The target is LYR motif-containing protein 4.

Target sequence: MAASSRARVLDLYRAMLRESKRFSAYNYRTYAVRRIRDAFRENKNVKDPVEIQALVNKAKRDLEIIRRQVHIGQLYSTDKLIIENQEMPRT

Starting nanobody (VHH), numbered sequentially along the chain: QVQLVESGGGLVQPGRSLRLSCAASGYISFFNIWAWYRQAPGKQRELVASINDDGRTNYADSVKGRFTISRDNGKNTVYLQMNSLKPEDTAVYYCNVDFGLYWGQGTQVTVSS

The predicted pose of the binder on its target:
Amino acid sequence: MAASSRARVLDLYRAMLRESKRFSAYNYRTYAVRRIRDAFRENKNVKDPVEIQALVNKAKRDLEIIRRQVHIGQLYSTDKLIIENQEMPRT
Amino acid sequence: QVQLVESGGGLVQPGRSLRLSCAASGYISFFNIWAWYRQAPGKQRELVASINDDGRTNYADSVKGRFTISRDNGKNTVYLQMNSLKPEDTAVYYCNVDFGLYWGQGTQVTVSS
Repeated sequence: MAASSRARVLDLYRAMLRESKRFSAYNYRTYAVRRIRDAFRENKNVKDPVEIQALVNKAKRDLEIIRRQVHIGQLYSTDKLIIENQEMPRT
Repeated sequence: QVQLVESGGGLVQPGRSLRLSCAASGYISFFNIWAWYRQAPGKQRELVASINDDGRTNYADSVKGRFTISRDNGKNTVYLQMNSLKPEDTAVYYCNVDFGLYWGQGTQVTVSS
């Protein structure tokens, strides 16, 4: 397990942040960015090479999920998605 | 790939209660929102309740005070406790996770005297 695996984890979290900023719904975009930052803080000091490789694998999977979620949000372009409904309370 | 299975629907009289469950198999992202939607015949699907991974909830105005969403992370399961049911609550209820990425097949709830 090389130090480059930790750099790879950092690069993957940066990619997740870039992708999550493409969410069109403000509340979901804000939520996703916050959670990605929290996950980075929780994991940034992991030193065990086996755990670092597990983080790399998990982050790759999560990045692909985020890309698909961004794509779904763009296809629907609707206020009916959960986050967009939360921005428009009924009085 | 994630599979969602809803259960707990049925026919009940007005004023009664039901508890819906939705269990997931497979990987769910480290941040996620579970939601219940419902769709009545001839109407658009509408959000009923949501809960994110930190426990923050949101409810449609029509169900506030009557419905409660909760989750059990150890079982990858979300619940909808539906109290004081009304005929207007009749619909197919759908579970959803990860911003619409995964949907269940739905469970019918019918409130009729």

All structures and binding effects described here come from computation, and none from measurement.

## Variant 1: Y27K

Y27K replaces a CDR1 tyrosine that hydrogen-bonds to target K58 and D62 and lies against R61, D62 and I65. The substitution is predicted to destabilize the complex, so the starting sequence remains the working design. No reliable pose emerges, but lysine plausibly suffers from lacking the ring and bringing positive charge near target K58 and R61.

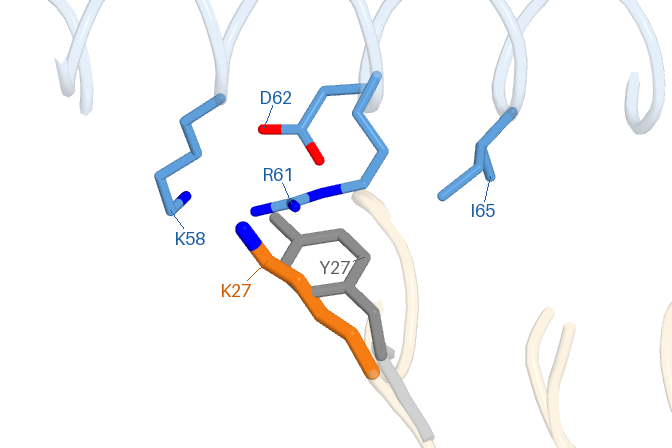
Y27K overlaid on the earlier pose, with the old side chain gray, the new one orange, and target K58, R61, D62 and I65 blue. Here and below, any dashes link polar atoms that lie close in one sampled model; only those that persist from model to model count as bonds in the text.

## Variant 2: F99D

In CDR3, F99 rests against target Y28, Q69, L81 and I83. With F99D, predicted affinity is lower. The binder cannot be placed with confidence; a carboxylate probably suits this largely nonpolar patch poorly.

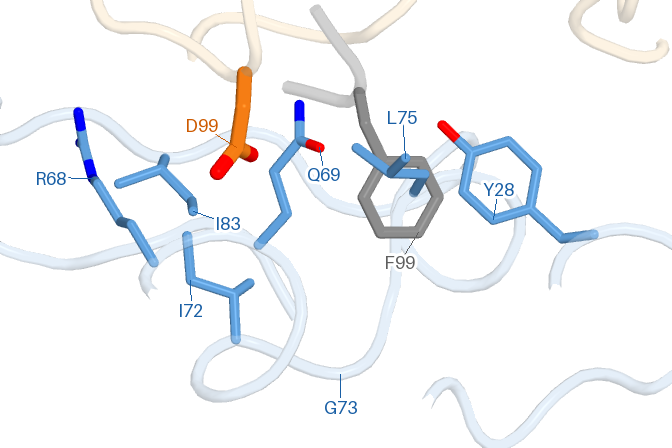
F99D, with target residues including Y28, Q69 and I83.

## Variant 3: L101P

L101P alters a CDR3 leucine that only grazes target I65, R68 and I72. Predicted affinity is lower, and the pose is uncertain. Such light contacts explain little, though proline may restrict the loop's backbone.

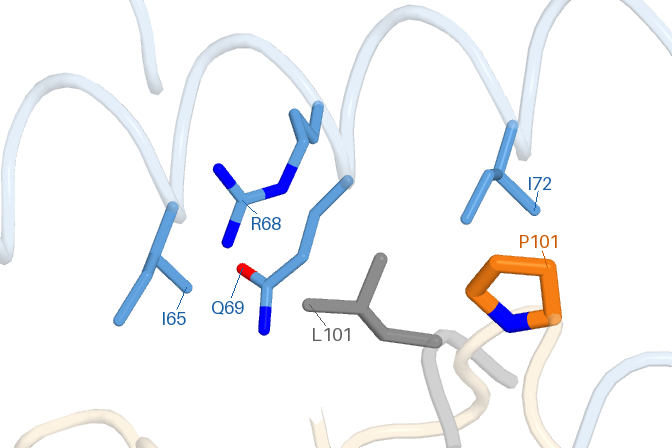
L101P on the earlier pose, near target I65, R68, Q69 and I72.

## Variant 4: D54Y

D54 in CDR2 forms a salt bridge with target R34. D54Y is predicted to stabilize the complex and enters the working design.

The tyrosine lies against target Y31, R34 and R35, hydrogen-bonding to D38 and to the backbone of R34 and R35. A broad ring with a polar tip seems to serve this helix better than a lone charge pair. The pose also shifts, moving binder F31 from target A32 and I36 toward D62 and I65.

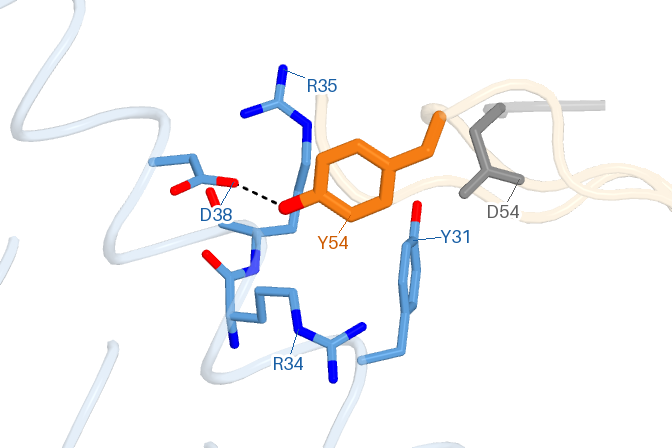
D54Y beside target Y31, R34, R35 and D38.

## Variant 5: D53S+F99L

D53 in CDR2 lies against target R35, forms a salt bridge with it, and has a backbone hydrogen bond with Y31. Binder F99 now touches target F23, Y28, Q69 and I82. D53S+F99L is predicted to destabilize the complex greatly. There is no dependable pose. Losing the salt bridge is a plausible cause, but this pair cannot separate the two effects.

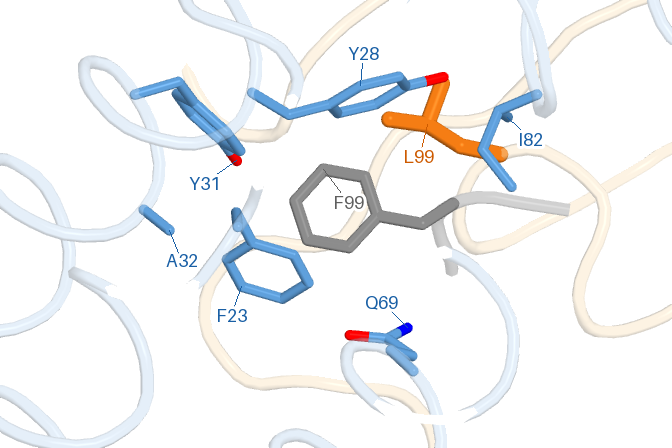
F99L on the earlier pose, near target F23, Y28, Q69 and I82.

## Variant 6: D53V

D53V changes only the aspartate paired with target R35. Predicted affinity is much lower, with no clear binding arrangement. Valine cannot complement the arginine's charge, which suggests that the acid matters.

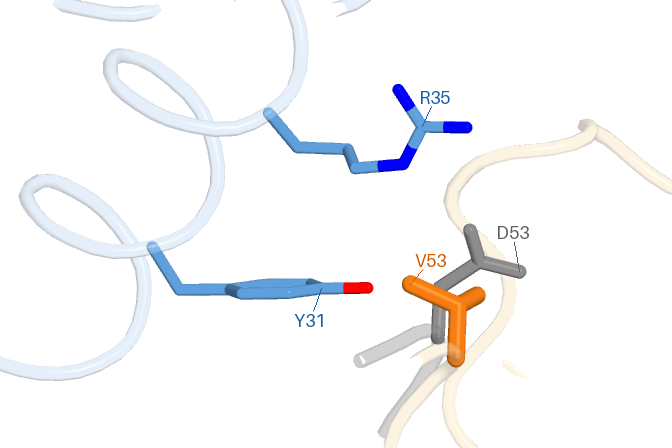
D53V on the earlier pose, beside target Y31 and R35.

## Variant 7: N52V+Y54D

N52V+Y54D replaces a CDR2 asparagine that touches target Y31 and removes the tyrosine spanning target Y31, R34, R35 and D38. The pair is predicted to destabilize the complex. In a shifted pose, V52 still meets target Y31, while D54 holds no steady contact. Given variant 4, the missing tyrosine is the likelier cause.

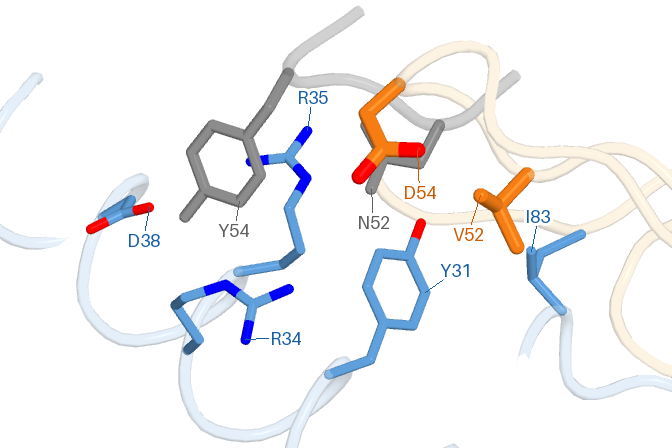
N52V+Y54D, with target Y31, R34, R35, D38 and I83.

## Variant 8: F31H+D53Y

Binder F31, in CDR1, sits among target R35, D62, I65 and I66 and has a backbone hydrogen bond with target Y31. Binder D53 pairs with target R35. For F31H+D53Y, predicted affinity is far lower. The pose is unresolved, and either the lost charge or the more polar ring at position 31 could contribute.

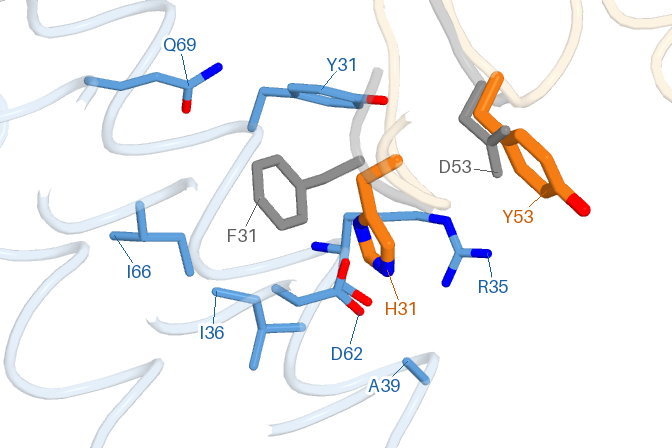
F31H+D53Y on the earlier pose, near target Y31, R35, D62 and I66.

## Variant 9: F31S

F31S removes the ring that reaches target R35, D62, I65 and I66. This single change is predicted to destabilize the complex severely. No convincing pose is found; serine is probably too small and polar to fill the space between these helices.

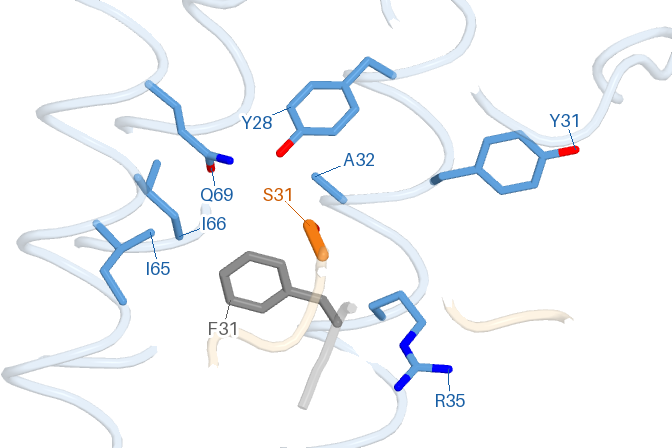
F31S, with target residues including Y31, R35, I65 and I66.

## Variant 10: Y27G+G100R

Binder Y27 covers target R61, D62 and I65 and hydrogen-bonds to D62, while G100 in CDR3 just brushes target I82. Y27G+G100R gives much lower predicted affinity and no trustworthy pose. Glycine gives up all the tyrosine's side-chain contacts, and arginine may crowd CDR3, but their shares are unknown.

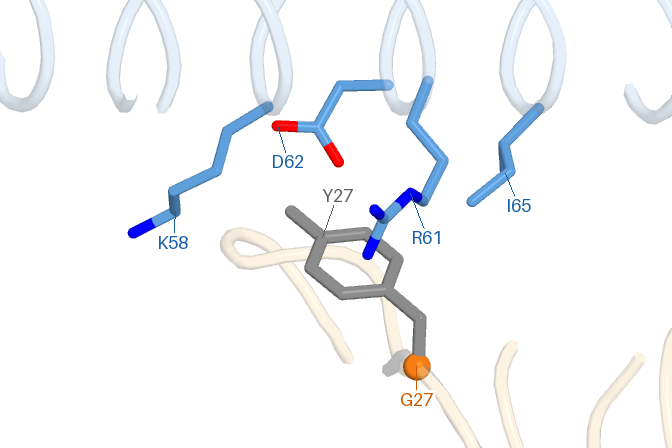
Y27G on the earlier pose, beside target K58, R61, D62 and I65.

## Variant 11: D53S

D53S, this time alone, replaces the salt-bridge partner of target R35. Predicted affinity is far lower, and the placement is unreliable. Polar serine fares as poorly as nonpolar valine, pointing to negative charge as the useful feature. This substitution could by itself account for variant 5.

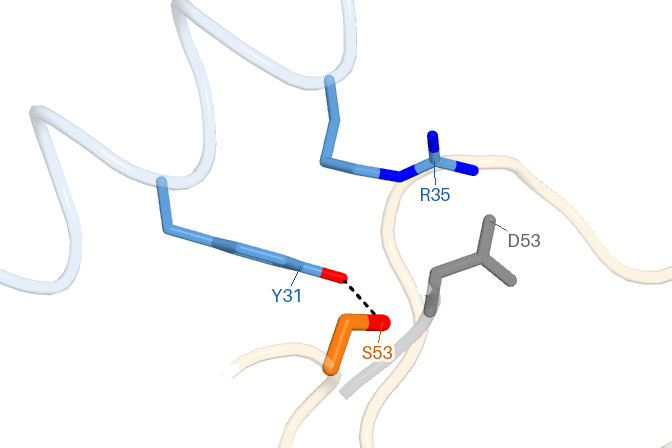
D53S beside target Y31 and R35.

## Variant 12: F31L+D98N

F31L+D98N changes the ring lying against target R35, D62, I65 and I66, along with a CDR3 aspartate that has a backbone hydrogen bond with target Q69. Predicted affinity is higher, and both substitutions join the working design.

The pose shifts. L31 nestles among target F23, Y31, A32, R35 and I66 and makes a backbone hydrogen bond with Q69. Binder N98 rests against that glutamine, and binder S29 gains a hydrogen bond to target D62. Position 31 apparently needs nonpolar bulk more than aromaticity, although neither substitution can be credited alone.

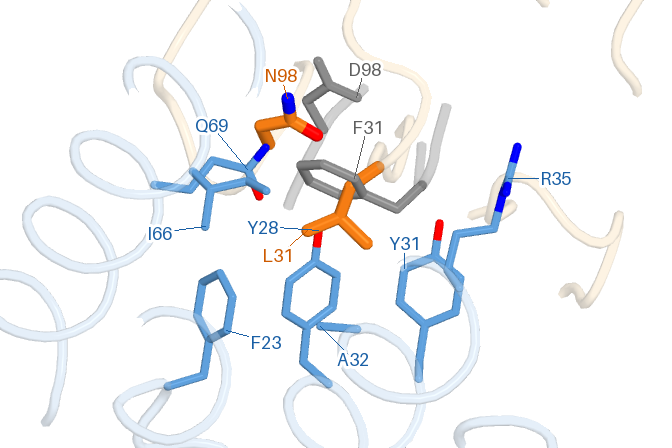
F31L+D98N, with target residues including F23, Y31, A32, R35, I66 and Q69.

## Variant 13: S29R+R56Y

S29 in CDR1 hydrogen-bonds to target D62 and touches I65; R56 in CDR2 has no consistent partner. S29R+R56Y is predicted to destabilize the complex substantially.

R29 still touches target I65, and Y56 hydrogen-bonds to target R34. However, the pose moves, position 29 loses its hydrogen bond, and binder Y27 loses its bonds to target K58 and D62. The long arginine may be displacing CDR1.

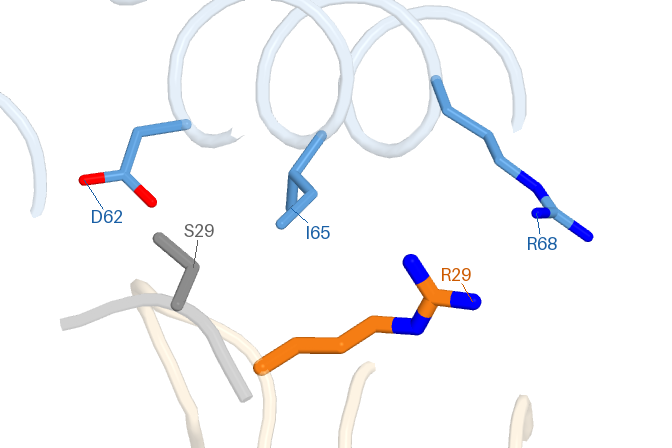
S29R near target D62, I65 and R68.

## Variant 14: Y59L+F99L

Y59 in CDR2 makes only glancing contact with target Q86, and binder F99 now lies against target Y28 and I83. Together, Y59L+F99L are predicted to stabilize the complex, and this variant becomes the working design.

L99 keeps both contacts and adds target F23 and L81, while L59 has no lasting contact. Branched leucine may fit this nonpolar patch better than a flat ring, though position 59 could contribute indirectly.

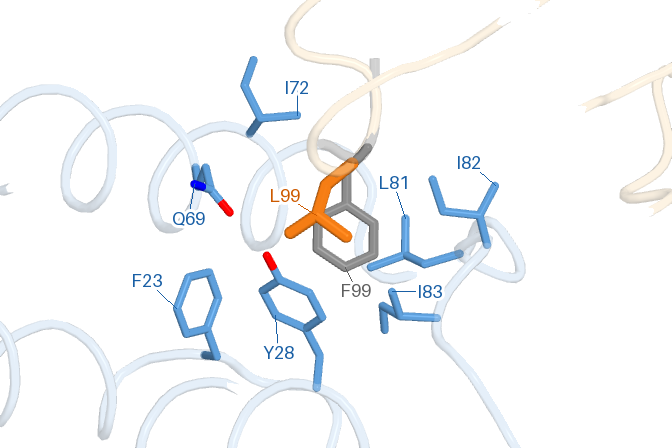
F99L, with target residues including F23, Y28, L81 and I83.

## Variant 15: N32F+L101I

Binder N32, in CDR1, has a backbone hydrogen bond with target Y31, and binder L101 skims target I65, R68, Q69 and I72. With N32F+L101I, predicted affinity is lower. F32 meets target I65 instead, I101 touches target Q69, and binder F30 leaves target M16 as the pose shifts. Rearranging CDR1 may cost more than the new contacts return.

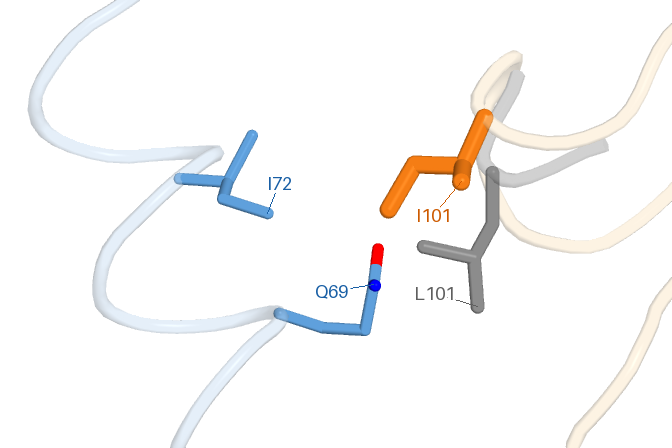
L101I near target Q69 and I72, with the old binder overlaid on the new pose.

## Variant 16: Y54V+N58Q

Y54V+N58Q replaces the tyrosine engaging target Y31, R34, R35 and D38, plus a CDR2 asparagine at the fringe of target E84 and N85. The combination is predicted to destabilize the complex. Binder Q58 reaches target I83, but V54 scarcely meets target R35. As in variant 7, losing the tyrosine's surface and hydrogen bonds is the probable cost.

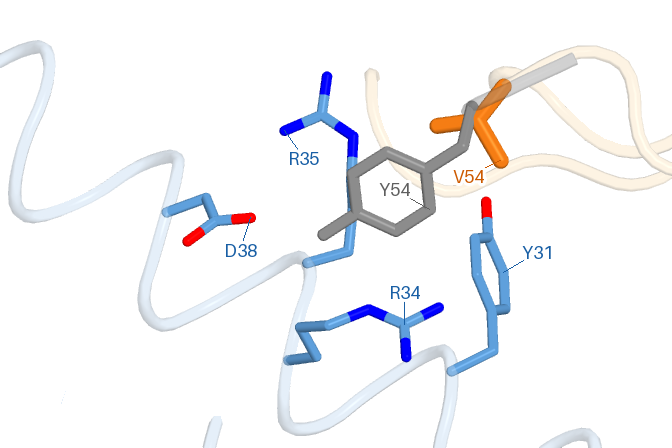
Y54V beside target Y31, R34, R35 and D38.

## Variant 17: N58D+L99M

Binder N58 lightly touches target E84 and N85, while binder L99 sits against target F23, Y28, L81 and I83. Predicted affinity for N58D+L99M is much lower. In the shifted pose, M99 keeps only target Y28, and D58 has no stable contact. Poorer nonpolar packing may be responsible, perhaps along with repulsion between the new acid and target E84.

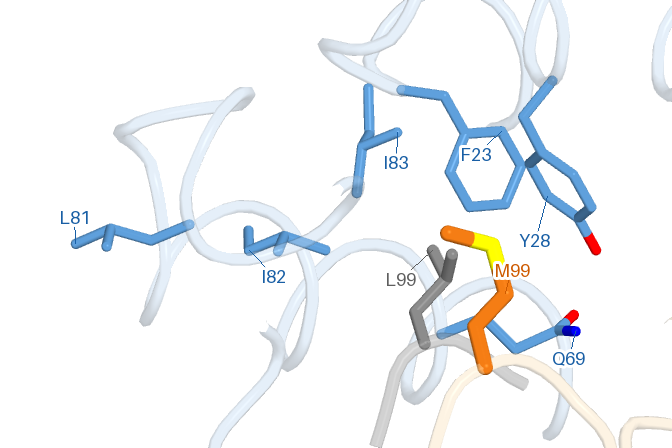
L99M, with target residues including F23, Y28, L81 and I83.

## Variant 18: R56E+L99F

R56E+L99F changes an arginine now touching target M88 and the leucine against target F23, Y28, L81 and I83. The pair is predicted to destabilize the complex and is not kept. E56 forms a salt bridge with target R34, while F99 keeps target Y28 but trades the other contacts for T78 and I82. This fits a preference for leucine at position 99, without isolating it.

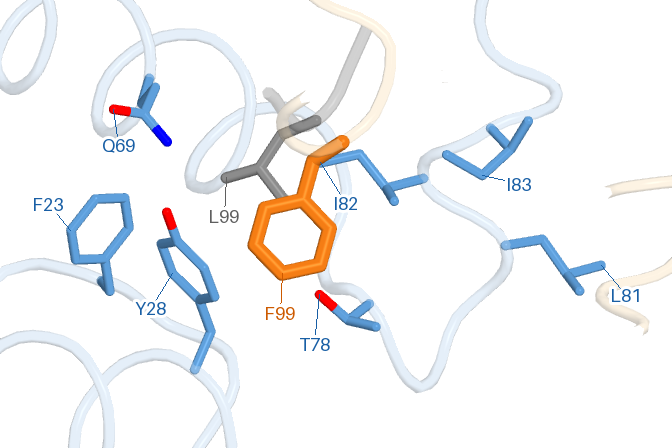
L99F, with target residues including F23, Y28, T78, L81, I82 and I83.

## The final design

The best design is variant 14, carrying F31L+D54Y+Y59L+D98N+F99L. Its modelled interface is confident, and its predicted affinity is much higher than that of the starting nanobody.

Final sequence: QVQLVESGGGLVQPGRSLRLSCAASGYISFLNIWAWYRQAPGKQRELVASINDYGRTNLADSVKGRFTISRDNGKNTVYLQMNSLKPEDTAVYYCNVNLGLYWGQGTQVTVSS

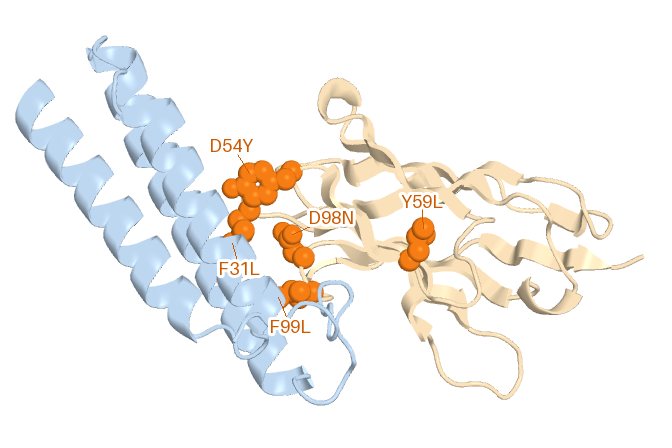
The final complex, with the target pale blue, the binder pale orange, and side chains that differ from the start as orange spheres.

## What the predictions favor

In CDR1, the predictions favor tyrosine at position 27, hydrogen-bonding to target K58 and D62, with a small polar residue at 29. Nonpolar bulk at binder positions 30 and 31 spans the target helices. F30 is never varied, so its role rests on contacts alone, and L31 arrives only together with N98.

In CDR2, they favor aspartate at 53 to pair with target R35, and tyrosine at 54 to cover the same helix and reach target D38. D54Y is the only gain traced to a single substitution. In CDR3, leucine at 99 appears best suited to target F23, Y28, L81 and I83.

The changes to avoid are removing the charge at 53, making 31 small and polar, putting lysine at 27 or aspartate at 99, and placing proline at 101. Bulky residues at 29 and 32 also look unfavorable, though they appear only in pairs. New peripheral contacts from binder positions 56 or 58 do not raise predicted affinity when central contacts are lost alongside them.